# Minibinder design against EARP and GARP complex-interacting protein 1

The target is EARP and GARP complex-interacting protein 1.

Target sequence: IQVYCIENAHGQLVRDLDFNPNKQYYLASCGDDCKVKFWDTRNVTEPVKTLEEHSHWVWNVRYNHSHDQLVLTGSSDSRVILSNMVSISSEPFGHLVDDDDVSDQEDHQPEEKSKEPLQDNVIATYEEHEDSVYAVEWSSADPWLFASLSYDGRLVINRVPRALKYHILL

Starting binder: MSAETKKQIAKLTNQYIAVLRKAKKNGPTKELRKEAYRLKVRMLGLLMQSGDPDKPLNELDPILKYAKREVQ

Structure prediction before any mutation:
């Protein structure tokens, strides 16, 4: 039995998907329209977030197994991009708006209708490959380790730098 | 790790769980986030016992994961 269908999820070929390991109903998709899209399957009329950081086909999208704010993508633009999607993650304080802190700052303008999450952003771009990246994977044993494969004939293993670990854990 | 340090980490873990329970029950706030941050920094400080700068972070990660599971 079909539960739901996302019509026209991408403007071109949909290449991959991955379910959020920690949040029911959430998944990511990617495709040849150079986009990564994030969906809440309870309301599929529009993606909850769209990333347009790649300049070519996106072959893979992978949530980190432990820290679901970390999303890894690989592309024909020869890049592996690590994105911090804290606002759509299971992080306990991921939805807080930074401008809610009014303690010492007088030029803050509290706007009750304007709530923006912590900034979702690209936190690292890896350009070690010289051709299309067609596979990325997180280690199941070490949450900070990942690998990428490319038509350049290389398997590259990277570790999330300590500075980023501090940012993610604290 | 000494028995006293393990006891201190357990106490801090329980305080962190209490902060997470408040955030779930009453909604997250910047004050609760700041308290959670301070507790994590204190746990990290206690976990630092060697010249390996990655070890304390690798030990903190499962503690935070455990705490998140306790409040689900």

All structures and binding effects here are computed rather than measured, and may be mistaken.

## Lysine 34 to histidine, lysine 40 to valine

Changing binder lysine 34 to histidine and lysine 40 to valine makes predicted binding much weaker than in the starting design, which remains the running best. Both sit in helix 2. Lys34 has no consistent partner, whereas Lys40 hydrogen-bonds to the backbone of target Leu169 and Leu170, which a valine side chain cannot do. That loss is a plausible cause, but the replacements come together and the candidate cannot be placed reliably on the target.

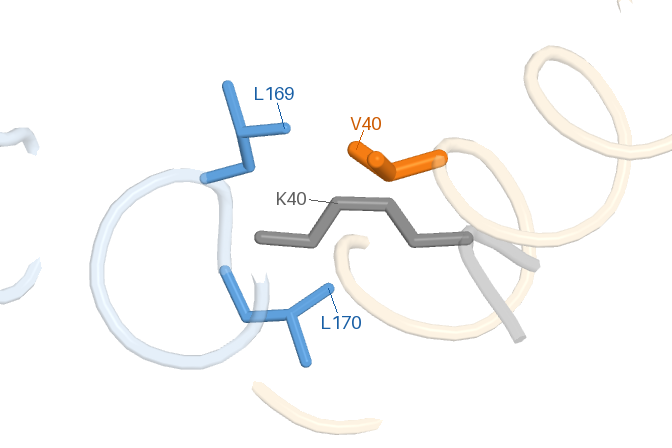
Lysine 40 to valine near target Leu169 and Leu170, with the old side chain gray, the new one orange and target residues blue. Each close-up shows one of several predicted models, with close polar atoms joined by dashes; some don't hold up in repeat predictions, and the text doesn't count them.

## Proline 28 to serine, leucine 64 to aspartate

With proline 28 to serine and leucine 64 to aspartate, predicted affinity decreases sharply, and neither is kept. Binder Pro28, in a loop, rests against target Phe93 and Leu96, while Leu64 in helix 3 meets target Leu169. No dependable bound arrangement emerges afterward. Both replacements offer polar groups to hydrophobic partners, so either could be responsible.

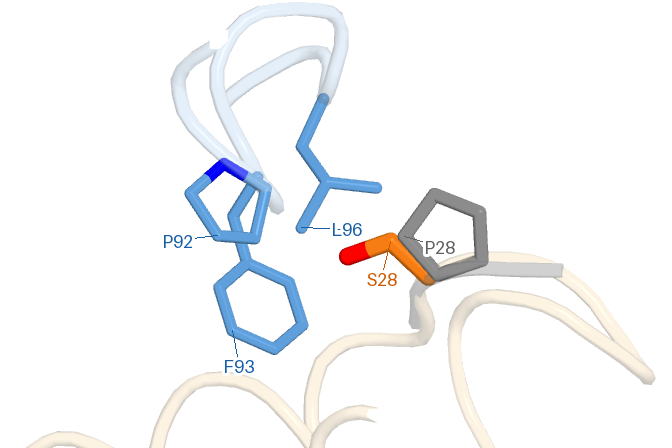
Proline 28 to serine, overlaid on the earlier pose, with target Pro92, Phe93 and Leu96.

## Leucine 44 to phenylalanine

Leucine 44 to phenylalanine has a negative predicted effect and is dropped. From binder helix 2, both side chains lie against target Tyr166, so the contacts do not explain the difference. The larger, rigid ring may fit the space less comfortably.

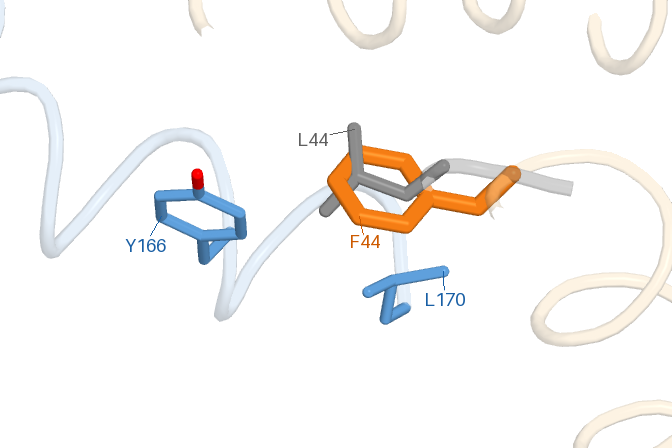
Leucine 44 to phenylalanine beside target Tyr166 and Leu170.

## Lysine 30 to proline, aspartate 61 to serine

Lysine 30 to proline together with aspartate 61 to serine increases predicted affinity, making this candidate the running best. At the start of helix 2, Lys30 lies against target Asp98 and Asp100, while Pro30 only grazes target Leu96 and Asp99. In helix 3, Ser61 preserves the aspartate's hydrogen bond to target His67 and nestles against target His67 and Pro143 instead of Leu169.

Nearby, the binder's Leu57 backbone gains a hydrogen bond to target Trp144, as does binder Asn58 to target Asp142. Binder Arg33 also settles against target Asp98. A small, neutral serine may let helix 3 approach this target loop, and proline often suits a helix's first turn, but their contributions cannot be separated.

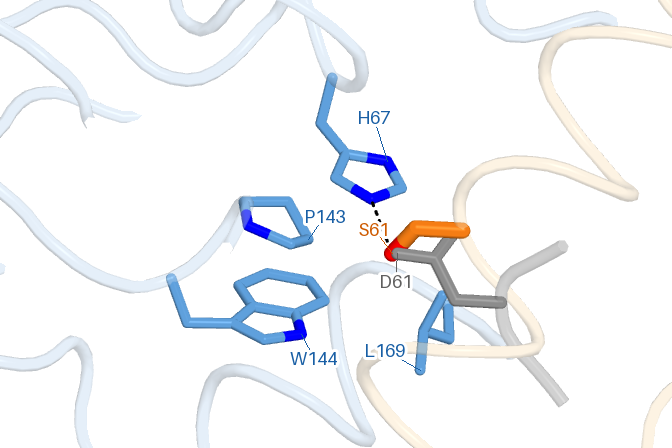
Aspartate 61 to serine among target His67, Pro143, Trp144 and Leu169.

## Leucine 64 to histidine

The candidate carrying leucine 64 to histidine is predicted to bind more weakly, so leucine stays. In helix 3, His64 still meets target Leu169 and adds a hydrogen bond to target Glu91. However, binder Lys40 loses its bond to the target Leu170 backbone, and binder Arg33 loses its close fit with target Asp98. The new bond apparently does not repay these losses and the reduced hydrophobicity.

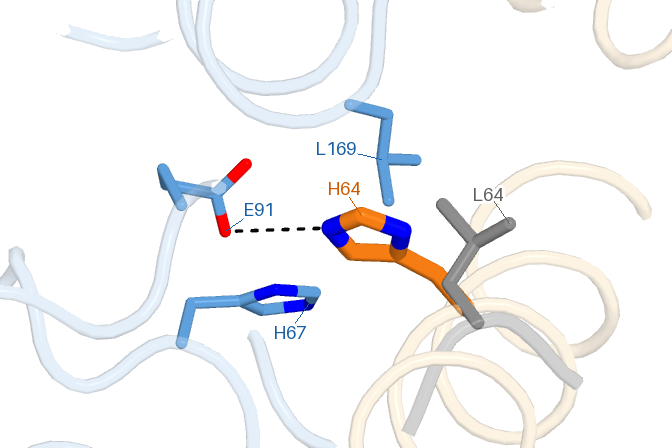
Leucine 64 to histidine with target His67, Glu91 and Leu169.

## Proline 56 to alanine

Predicted binding is stronger after changing proline 56 to alanine, and the replacement joins the running best. Neither residue makes lasting contact with the target. Binder Arg33 even loses its contact and salt bridge with target Asp98, and binder Leu57 its backbone bond to target Trp144, so the interface offers no explanation. Alanine may stabilize helix 3 by supplying the backbone amide hydrogen that proline lacks.

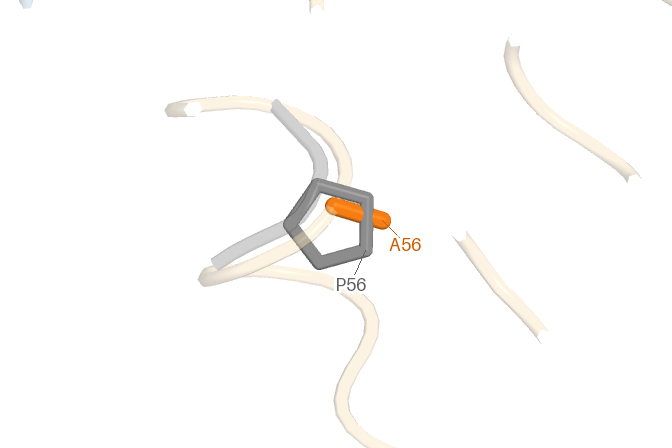
Proline 56 to alanine, with no target residue near enough to draw.

## Leucine 60 to isoleucine

Leucine 60 to isoleucine has a strongly negative predicted effect and is not carried forward. Leu60 in helix 3 sits against target Leu169, whereas Ile60 only brushes target Leu170, and the binder shifts. Binder Tyr16, Pro28 and Arg33 find new partners, but Pro28 leaves target Leu96, binder Tyr37 leaves target Leu170, and binder Lys40 loses its bond to the target Leu169 backbone. Since the two side chains are isomers, shape probably matters: isoleucine branches closer to the backbone.

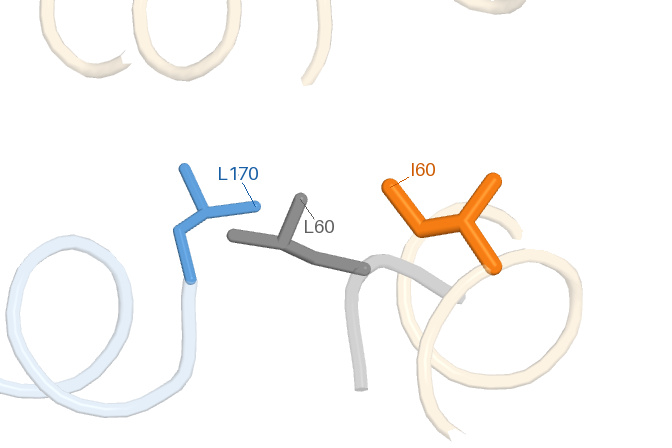
Leucine 60 to isoleucine near target Leu170, with the old binder overlaid on the new pose.

## Leucine 57 to lysine, lysine 68 to arginine

Combining leucine 57 to lysine with lysine 68 to arginine greatly decreases predicted affinity, and the running best stands. In helix 3, Leu57 lies among target Lys165, Tyr166 and Leu169. Further along, binder Lys68 hydrogen-bonds to target Ser90, forms a salt bridge with Glu91 and touches Pro92. The candidate has no trustworthy placement. A new positive charge beside target Lys165 seems the harsher change, although the bulkier arginine could contribute.

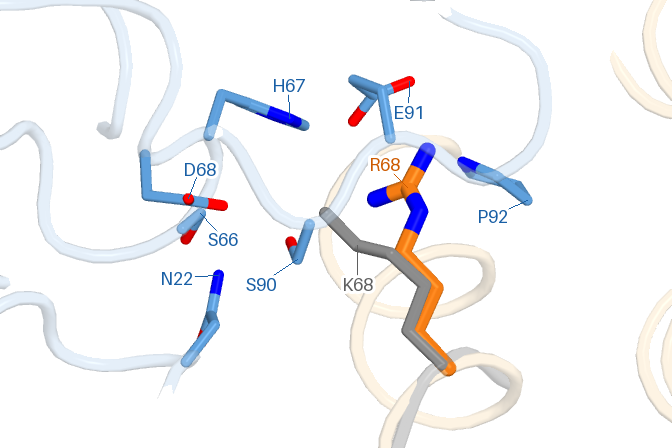
Lysine 68 to arginine, overlaid on the earlier pose, near target Ser90, Glu91 and Pro92.

## Aspartate 54 to glutamate, asparagine 58 to threonine

With aspartate 54 to glutamate and asparagine 58 to threonine, the candidate is predicted to bind more tightly and becomes the running best. Both lie in helix 3. Glu54 retains the salt bridges to target Arg162 and Lys165 and now also lies along Arg162. Thr58 gives up the asparagine's hydrogen bond to target Trp144 and only skims that loop, while the binder's Leu57 backbone regains its bond to Trp144. Glutamate's longer reach may suit this basic patch, though neither replacement is tested alone.

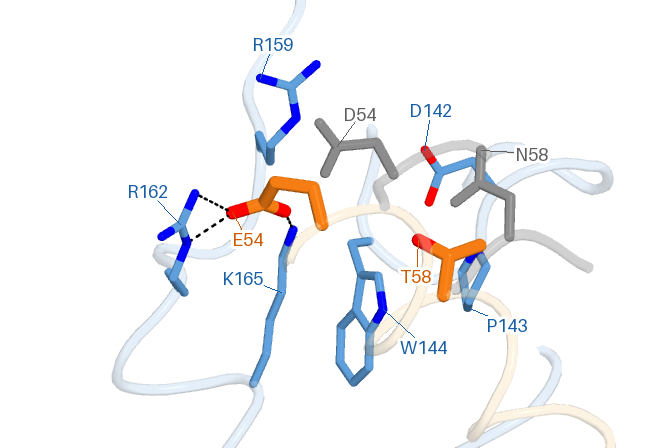
Aspartate 54 to glutamate and asparagine 58 to threonine near target Asp142, Trp144, Arg162 and Lys165.

## Glutamate 31 to alanine

Glutamate 31 to alanine leaves predicted affinity about the same and is not adopted. This helix 2 position has no regular target partner with either side chain, which fits the neutral result.

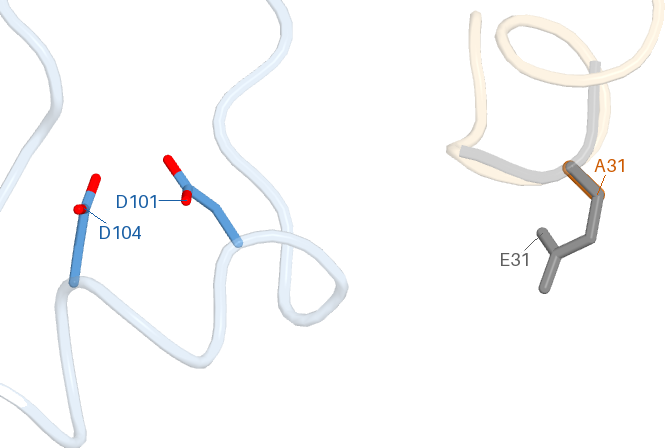
Glutamate 31 to alanine with target Asp101 and Asp104.

## Proline 53 to tryptophan

Changing proline 53 to tryptophan makes predicted binding far weaker, so proline is retained. Early in helix 3, Pro53 has only slight contact with target Arg162. Tryptophan engages it more fully, but the binder moves: its Leu20 loses target Pro92 and Phe93, and its Ala23 also loses Phe93. The bulky ring may gain a local contact at the cost of levering helix 1 away.

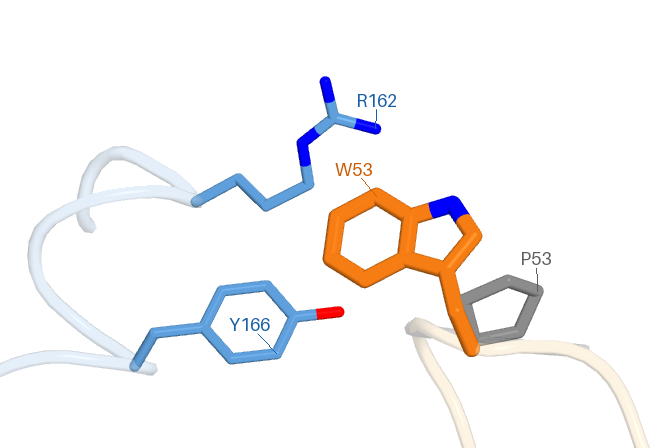
Proline 53 to tryptophan near target Arg162 and Tyr166, with the old binder overlaid on the new pose.

## Leucine 20 to methionine, lysine 65 to glutamate

The predicted effect of leucine 20 to methionine plus lysine 65 to glutamate is negative, and both are discarded. In helix 1, Met20 keeps the leucine's contact with target Pro92 but loses Phe93. In helix 3, Glu65 stays against target Ser66 and hydrogen-bonds to it, replacing the lysine's bond to the target His65 backbone. Binder Lys68 also slips off target Pro92. Poorer coverage of Pro92 and Phe93 may be the cost, but it cannot be assigned to one replacement.

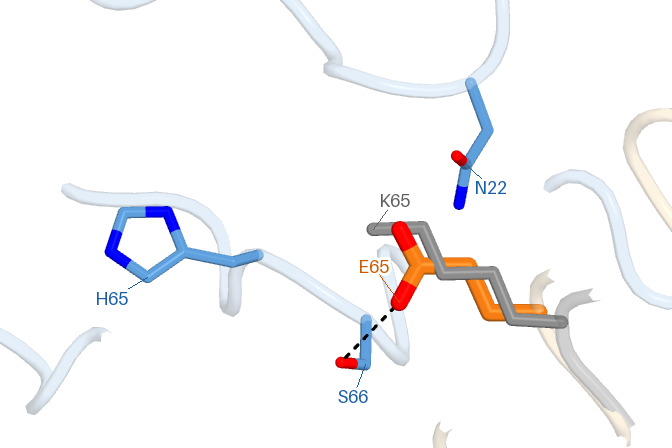
Lysine 65 to glutamate beside target Asn22, His65 and Ser66.

## Arginine 38 to tyrosine

Predicted binding is essentially unchanged by arginine 38 to tyrosine, and the running best keeps arginine. Neither side chain consistently reaches the target from this spot in helix 2, so trading a charge for a ring seems to matter little.

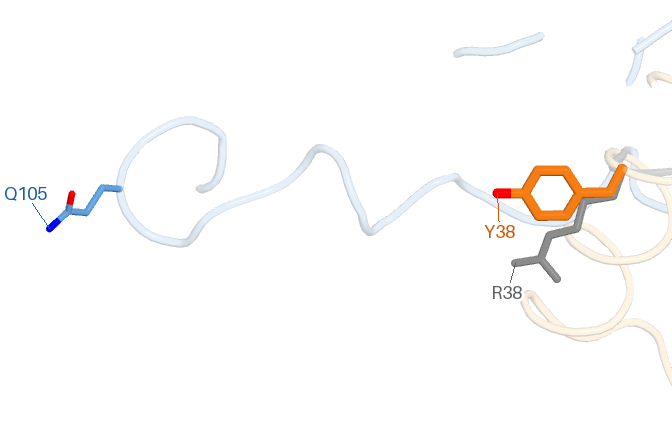
Arginine 38 to tyrosine with target Gln105.

## Alanine 36 to isoleucine, valine 41 to threonine

Alanine 36 to isoleucine with valine 41 to threonine decreases predicted affinity steeply, and the pair is set aside. Both are in helix 2, and the binder adopts a different pose. Ile36 still touches target Phe93, but Thr41 exchanges the valine's contact with target Leu170 for a glancing one with His167. Isoleucine may crowd the phenylalanine, threonine's hydroxyl may suit a leucine partner poorly, or both.

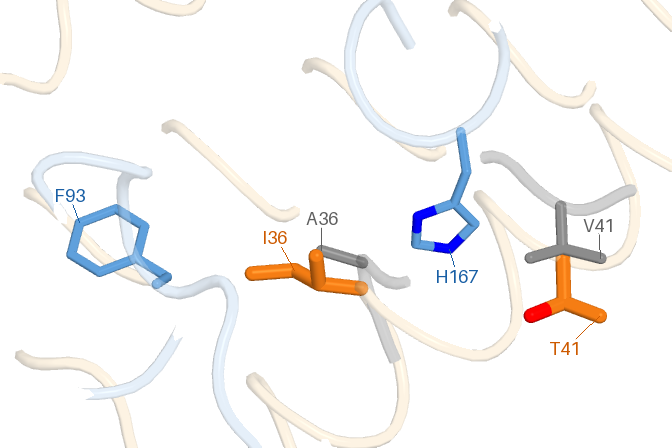
Alanine 36 to isoleucine and valine 41 to threonine near target Phe93 and His167, with the old binder overlaid on the new pose.

## Leucine 44 to phenylalanine, leucine 57 to isoleucine

A candidate pairing leucine 44 to phenylalanine with leucine 57 to isoleucine is predicted to bind much more weakly and is not kept. Binder Leu44 and Leu57 share target Tyr166. Leu57 also meets target Arg162, Lys165 and Leu169, and its backbone bonds to target Trp144. No reliable complex is predicted after the change. Phe44 alone is unfavorable in the starting design, and isoleucine's branching may compound the problem, though its share is unknown.

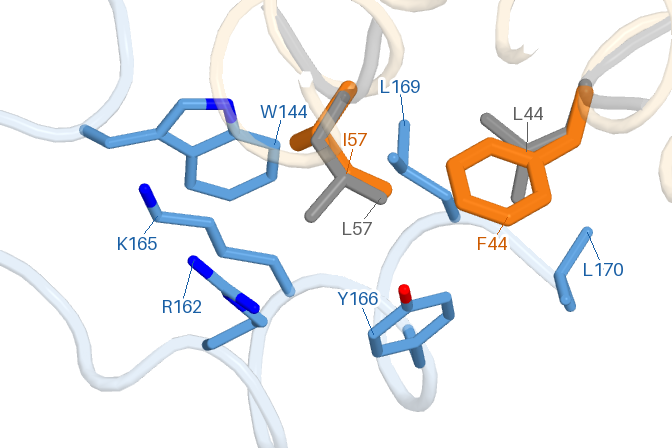
Leucine 57 to isoleucine and leucine 44 to phenylalanine, overlaid on the earlier pose, near target Trp144, Lys165, Tyr166 and Leu169.

## The resulting design and the target's preferences

The best design overall carries lysine 30 to proline, aspartate 54 to glutamate, proline 56 to alanine, asparagine 58 to threonine and aspartate 61 to serine. Its predicted binding is much stronger than the starting design's, and its interface is modelled with confidence.

Final binder: MSAETKKQIAKLTNQYIAVLRKAKKNGPTPELRKEAYRLKVRMLGLLMQSGDPEKALTELSPILKYAKREVQ

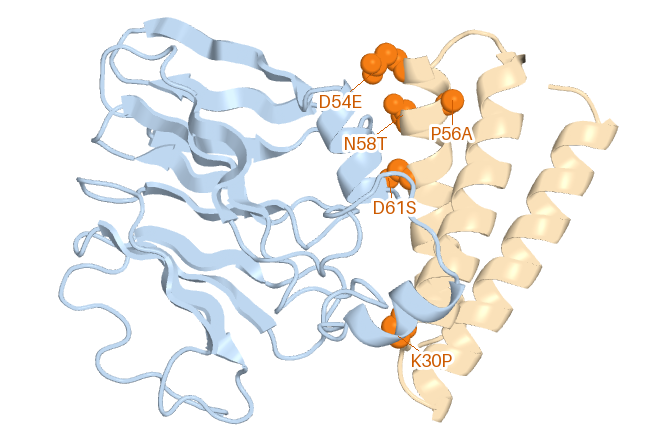
The whole final complex, with the target pale blue, the binder pale orange and side chains that differ from the start as orange spheres.

The predictions favor a binder that covers two hydrophobic regions at once. Target Phe93 is surrounded by binder Leu20, Ala23, Pro28, Leu32, Arg33 and Ala36. Target Tyr166, Leu169 and Leu170 are met by binder Tyr37, Val41, Met48 and the leucines at 44, 57, 60 and 64. Single replacements support leucine at 44, 60 and 64, while the case for Leu20, Pro28, a small Ala36, Val41 and Leu57 rests on paired changes.

Around these regions, the favored design matches polar groups. Binder Glu54 faces target Arg162 and Lys165, binder Lys68 pairs with target Glu91, binder Lys40 and Lys65 bond to target backbone, and the binder's small Ser61 bonds to target His67. Away from the interface, helix-friendly alanine is preferred to proline at binder position 56, while the replacements at 31 and 38 make little difference.

The predictions argue against extra bulk at binder positions 44 and 53, branching near the backbone at 60, and polar or charged side chains in place of the hydrophobic contacts. A new hydrogen bond or closer contact seems of little value when it disturbs the fit elsewhere.